Designing a nanobody against diphthamide biosynthesis protein 3

Target, eukaryotic diphthamide biosynthesis protein 3: MSFYDEIEIEDMIFDADQGILTYPCPCGDKFQIALDDLKDGEEVAVCPSCSLMIKVIFDPEDLEQFEES

Starting nanobody: QVQLVESGGGLVQAGDSLRLSCAASGRISSSNAMGWFRQALGKEREFVAVILGSRRSTYYTDSVKGRFTISRDNAKNTVYLQMNSLKPEDTAVYYCARADEIILRRLGELSLYSYWGQGTQVTVSS

Predicted starting complex, target first:
Amino acid sequence: MSFYDEIEIEDMIFDADQGILTYPCPCGDKFQIALDDLKDGEEVAVCPSCSLMIKVIFDPEDLEQFEES
Amino acid sequence: QVQLVESGGGLVQAGDSLRLSCAASGRISSSNAMGWFRQALGKEREFVAVILGSRRSTYYTDSVKGRFTISRDNAKNTVYLQMNSLKPEDTAVYYCARADEIILRRLGELSLYSYWGQGTQVTVSS
Repeated sequence: MSFYDEIEIEDMIFDADQGILTYPCPCGDKFQIALDDLKDGEEVAVCPSCSLMIKVIFDPEDLEQFEES
Repeated sequence: QVQLVESGGGLVQAGDSLRLSCAASGRISSSNAMGWFRQALGKEREFVAVILGSRRSTYYTDSVKGRFTISRDNAKNTVYLQMNSLKPEDTAVYYCARADEIILRRLGELSLYSYWGQGTQVTVSS
């Protein structure tokens, strides 16, 4: 699997309303990954327009910073 | 356009409490970061506290931890800063600010915040 980049979770944009993390894609769209998918062990955010992928770098404890309920 | 209006400042004695309010005109999304900054005379504006879209995600500068509490009332489009055990060193103009993007590494950075209030003066005499 080939990643376009590896991005630390603290540098990603958190959309609290949708419960997703995003990062700008060179195609003009955004890489996206749901917070729930990160909690389930996923670490790959995919751009829906061009299918480029980034690896999200985080420790499990970092996910607590996004908890709402 | 979002406008932020602070209130609740004043002159108090060391050890007193004050509650600052920041009322927003227009729509404020729960996904925005809302913060308080302060600027003492002759000093640079500095981070005090921030609340993310929920009450559970709050961050504070070290010098106010345990004394200040940031909170948010979504029904009133209002953010509060409860300031307890005030010290003369807390004397400053306090500014409310809003960031449209939540980026954890940058929550304490002035450049993340696009909207600012006019400020409210807090003066703590010894």

The site is an acidic surface formed by target Glu8, Glu10 to Asp17, and Glu64 to Ser69. The nanobody's CDR3 loop lies along the first stretch, with CDR2 against the last and CDR1 beside Asp17. Residues are numbered sequentially along each chain, not by an antibody scheme. All structures and binding changes here are computed predictions, not measurements.

Round 1. Binder Ser30 in CDR1 hydrogen-bonds to target Asp17. In CDR3, Ile102 packs against target Phe14, and Leu104 against target Glu10, Gln65 and Phe66. Is the binder improved by S30D, I102L and L104H? Result: It appears not; predicted binding worsens sharply. No reliable pose emerges. An acid facing target Asp17, or a polar ring replacing leucine, could be responsible.

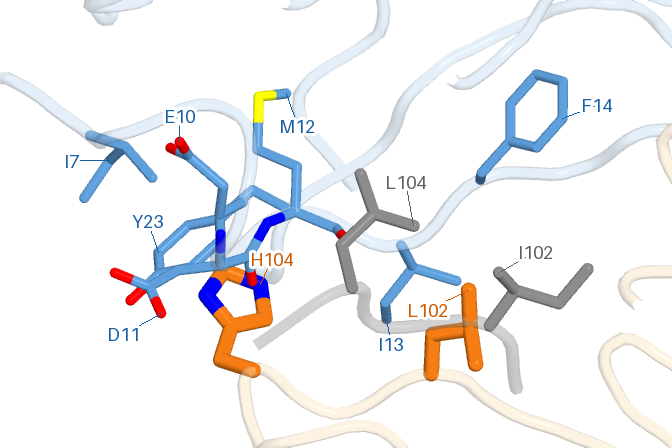
L104H and I102L overlaid on the earlier pose near target Glu10 and Phe14, with old side chains gray, new ones orange and target residues blue. Dashes in these pictures mark polar contacts in a single prediction; the text goes by what most predictions agree on, which may be fewer bonds.

Round 2. Binder Arg105 in CDR3 forms salt bridges with target Glu8, Glu10 and Asp11. Does R105K improve affinity? Result: No, predicted affinity drops steeply. The model cannot place the binder confidently. Lysine keeps the charge, so arginine's reach and ability to bond several acids at once probably matter.

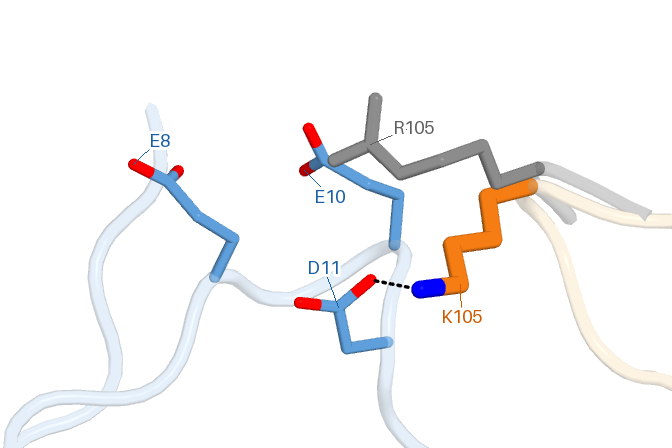
R105K beside target Glu8, Glu10 and Asp11.

Round 3. Binder Ser31 grazes target Asp15 to Asp17, Arg56 in CDR2 rests on target Ser69, and Ile102 meets target Phe14. How do S31A, R56A and I102F affect the favourability of binding? Result: It rises greatly in the prediction, and all three edits carry forward. The pose shifts: Ala31 packs against target Ala16, Ala56 has no lasting contact, and Phe102 touches both target Phe14 and Phe66. Binder Asp100 gains a backbone bond to target Ala16, while Ser30 loses its bond. Aromatic packing is a plausible cause, though no edit is isolated.

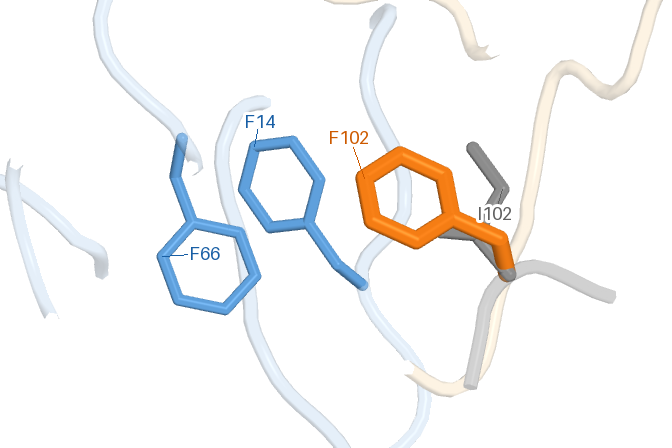
I102F with target Phe14 and Phe66.

Round 4. Binder Ser54 in CDR2 only brushes target Glu64 and Glu67. Is the binder improved by S54R? Result: It appears not; predicted binding hardly changes, and Ser54 stays. The arginine makes a salt bridge and backbone bond with target Glu67 and packs along the tail, so the contacts do not explain the tie.

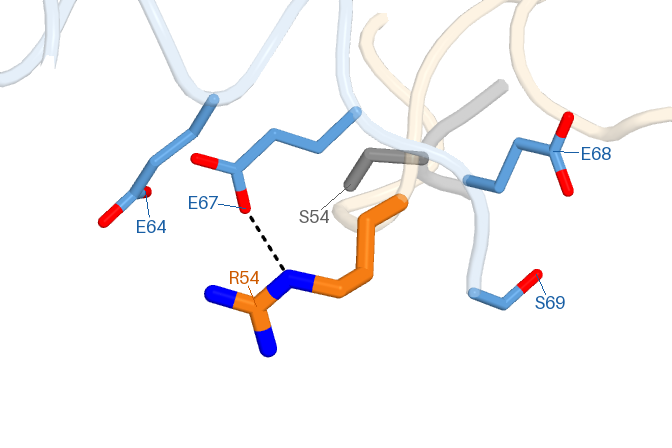
S54R near target Glu64 and Glu67 to Ser69.

Round 5. Binder Ala31 sits against target Ala16, Tyr59 in CDR2 hydrogen-bonds to target Gln65, and Ile103 in CDR3 covers target Asp11 and Ile13. Do A31Q, Y59K and I103M improve affinity? Result: No, computed affinity falls heavily. Gln31 meets target Phe14 instead, Lys59 finds no stable partner, and Met103 keeps only target Asp11. The lost hydrogen bond and thinner packing may both contribute.

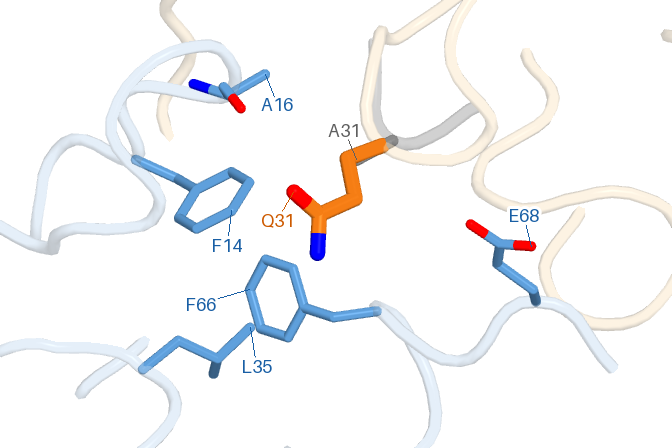
A31Q among target Phe14, Ala16, Leu35, Phe66 and Glu68.

Round 6. Binder Asn32 in CDR1 lies at the fringe of target Ala16 and Asp17. How does N32H affect the favourability of binding? Result: It is predicted to be essentially unaffected, so Asn32 remains. Histidine hydrogen-bonds to target Asp17, but a bond at the edge may merely replace one with water.

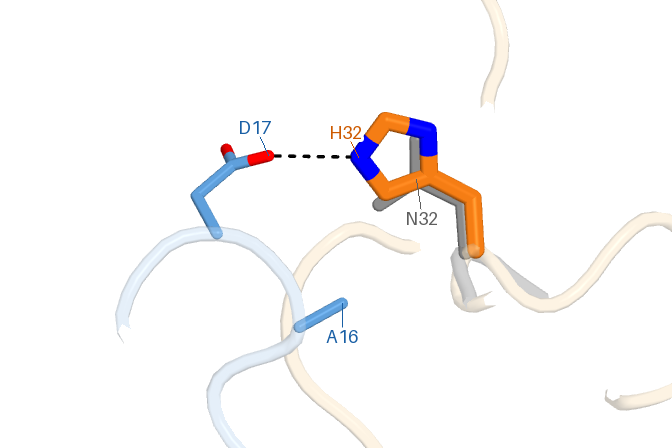
N32H beside target Ala16 and Asp17.

Round 7. Binder Phe102 and Leu104 share target Phe66, while Arg105 pairs with target Glu8 and Asp11. Is the binder improved by F102L, L104N and R105G? Result: It appears not; modelled binding is far weaker. The loop lands elsewhere, with Leu102 on target Met1 and Met53, Asn104 by target Phe3 and Tyr4, and Gly105 bonded to target Ser51. Losing hydrophobic bulk and charge together likely removes its hold on the original site.

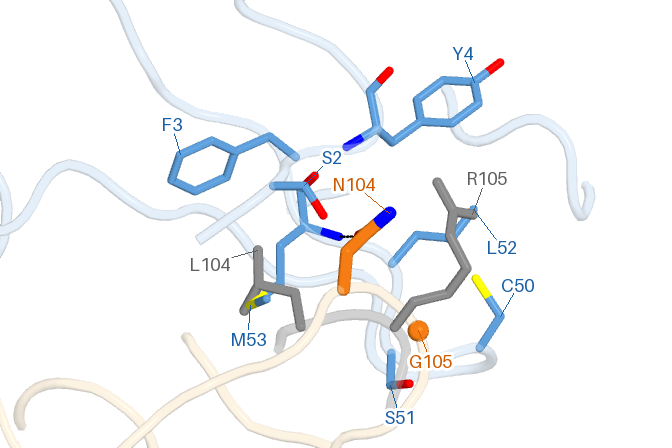
L104N and R105G near target Phe3, Tyr4 and Ser51 to Met53, with the old binder overlaid on the new pose.

Round 8. Binder Asp100 in CDR3 bonds backbone to backbone with target Ala16 and lies close to target Asp17. Does D100T improve affinity? Result: Yes, predicted affinity improves, making this the best design so far. Threonine keeps the backbone bond, and binder Ser30 gains a hydrogen bond to target Ser69. Relief of repulsion between the two aspartates is the likely reason.

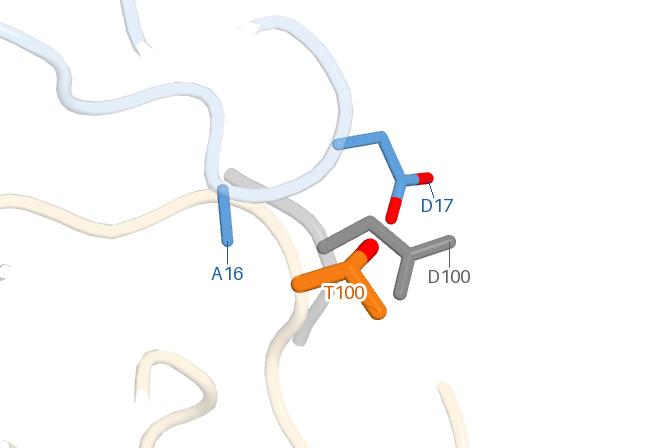
D100T beside target Ala16 and Asp17.

Round 9. Binder Tyr59 still hydrogen-bonds to target Gln65. How does Y59E affect the favourability of binding? Result: It goes down in the model. Glutamate makes no lasting contact, and binder Leu52 and Ser54 lose their hold on target Gln65 and Glu67. Tyrosine's bond probably steadies CDR2, and an added acid may also be repelled.

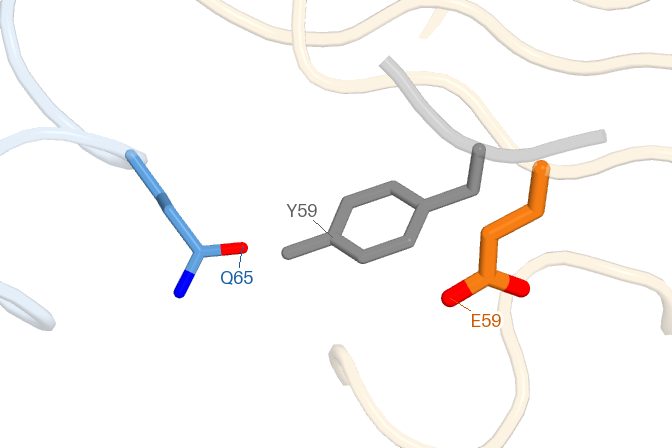
Y59E with target Gln65.

Round 10. Binder Ser29 in CDR1 hydrogen-bonds to target Glu68, Ser54 now shares a backbone bond with target Glu67, and Tyr59 holds target Gln65. Is the binder improved by S29Y, S54T and Y59S? Result: It appears not; predicted binding deteriorates greatly. All three bonds disappear, as does binder Arg55's salt bridge to target Glu64. Thr54 still packs on the tail, which probably cannot offset these losses.

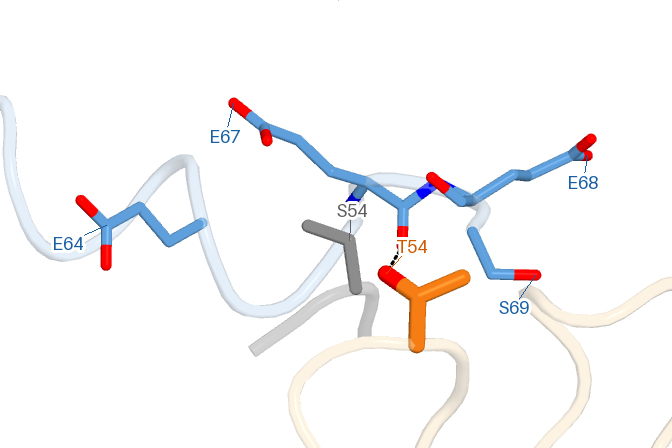
S54T near target Glu64 and Glu67 to Ser69.

Round 11. Binder Arg105 bridges target Glu8 and Asp11 and lies against target Glu10. Does R105Y improve affinity? Result: No, expected affinity plunges. No dependable pose is found. Tyrosine offers bulk but, like lysine, presumably cannot reproduce arginine's grip on the acid cluster.

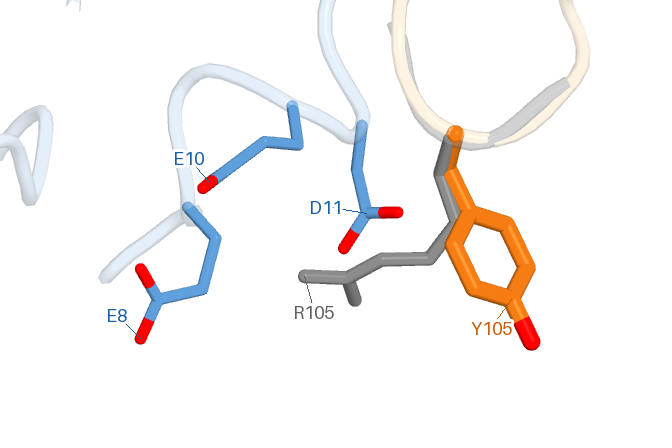
R105Y beside target Glu8, Glu10 and Asp11.

Round 12. Binder Ser54 bonds to the backbone of target Glu67 and touches target Ser69. How does S54G affect the favourability of binding? Result: It stays about level in the prediction, and serine is retained. Glycine keeps the backbone bond, suggesting that serine's side chain adds little.

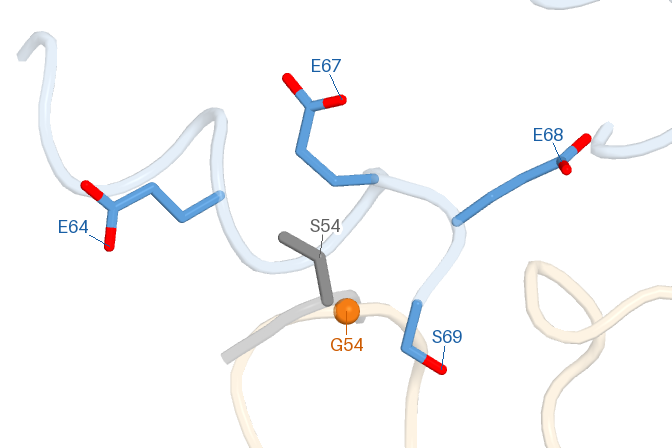
S54G near target Glu64 and Glu67 to Ser69.

Round 13. Binder Ser54 lies against target Glu67, and Arg105 pairs with target Glu8 and Asp11. Is the binder improved by S54T and R105L? Result: It appears not; computed binding is much worse. Thr54 switches to bonding target Ser69, and Leu105 only packs against target Glu10. The other replacements of Arg105 point to the lost salt bridges, though threonine may share the cost.

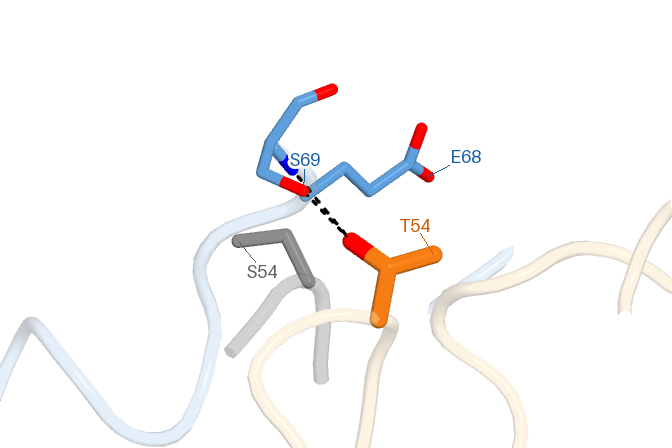
S54T near target Glu68 and Ser69, with the old binder overlaid on the new pose.

Round 14. Binder Tyr59 bonds to target Gln65, and Ile103 spans target Asp11 to Ile13. Do Y59F and I103L improve affinity? Result: No, predicted affinity drops sharply. The pose becomes too uncertain to read. Both edits are conservative, so tyrosine's hydroxyl, isoleucine's branching, or both may matter.

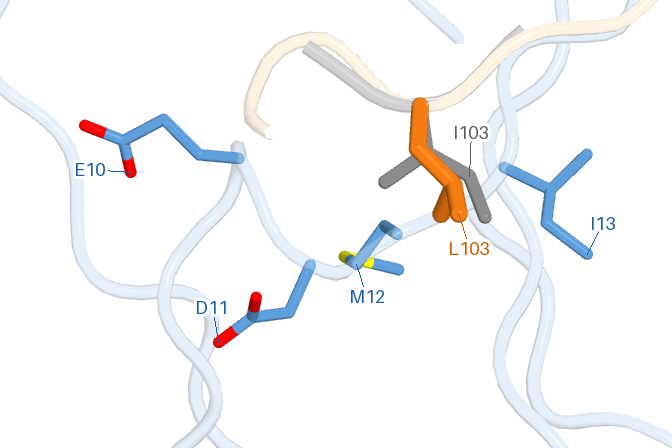
I103L beside target Glu10 to Ile13.

Round 15. Binder Ser54 rests on target Glu67 and Ser69, while Glu101 in CDR3 touches target Ile13 and sits near target Asp15. How do S54R and E101I affect the favourability of binding? Result: It goes up in the prediction, and both edits are kept. Arg54 forms salt bridges and backbone bonds with target Glu64 and Glu67, and Ile101 packs against target Asp15. S54R alone was neutral in an earlier design, hinting that removing the acid helps, but E101I is never tested separately.

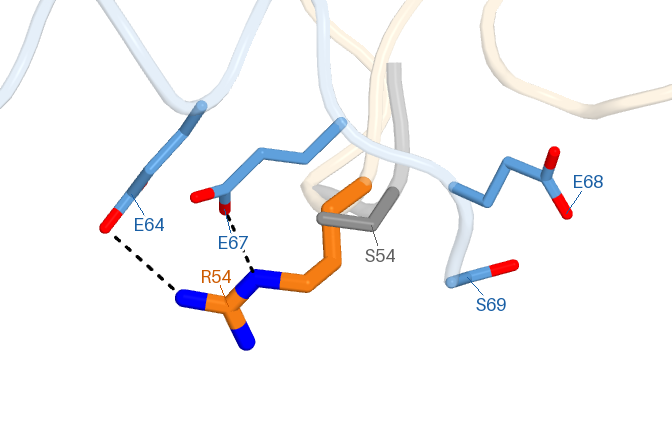
S54R with target Glu64 and Glu67 to Ser69.

Round 16. Binder Ser30 hydrogen-bonds to target Ser69, Asn32 skims target Ala16, and Ile103 packs against target Asp11 and Ile13. Is the binder improved by S30Y, N32F and I103H? Result: It appears not; predicted binding worsens greatly. No trustworthy pose remains. Two large rings may crowd CDR1, and histidine may fit poorly against target Ile13.

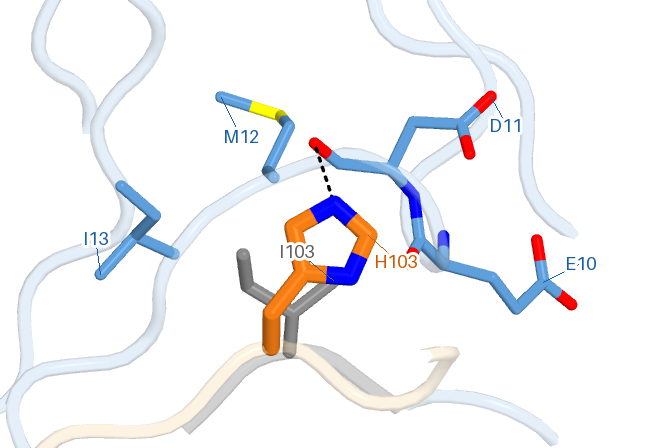
I103H beside target Glu10 to Ile13.

The best design overall comes from round 15 and carries S31A, S54R, R56A, D100T, E101I and I102F. Its interface is modelled confidently, and it is predicted to bind far better than the start.

Final nanobody: QVQLVESGGGLVQAGDSLRLSCAASGRISSANAMGWFRQALGKEREFVAVILGRRASTYYTDSVKGRFTISRDNAKNTVYLQMNSLKPEDTAVYYCARATIFILRRLGELSLYSYWGQGTQVTVSS

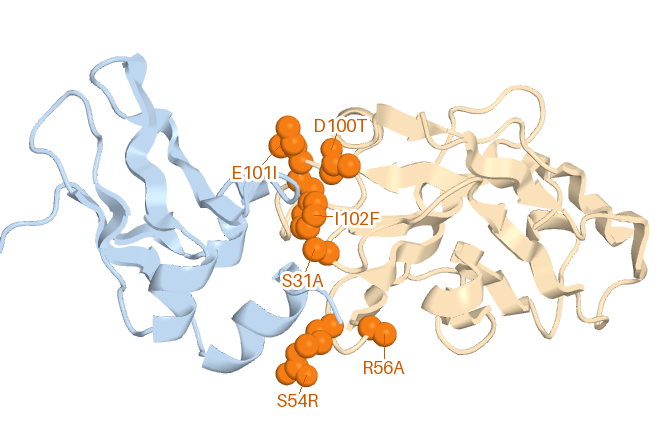
The final complex, with the target pale blue, the binder pale orange and the changed side chains as orange spheres.

What does this target want from a binder? The predictions favor a CDR3 that makes backbone bonds to target Glu10, Phe14 and Ala16, with uncharged residues at binder positions 100 and 101. They favor Phe102 against target Phe14 and Phe66, flanked by Ile103 and Leu104, though these positions change only alongside other edits. Most clearly, they favor Arg105 at the acid cluster, where even lysine falls far short.

Along the target's tail, they favor binder Tyr59 bonded to target Gln65 and the small, polar Ser29 and Ser30 beside target Glu68 and Ser69. Position 54 accepts serine, glycine or arginine. Avoid placing acids near the target's own, replacing Arg105 or Tyr59, and assuming that an extra contact at the edge will raise predicted affinity.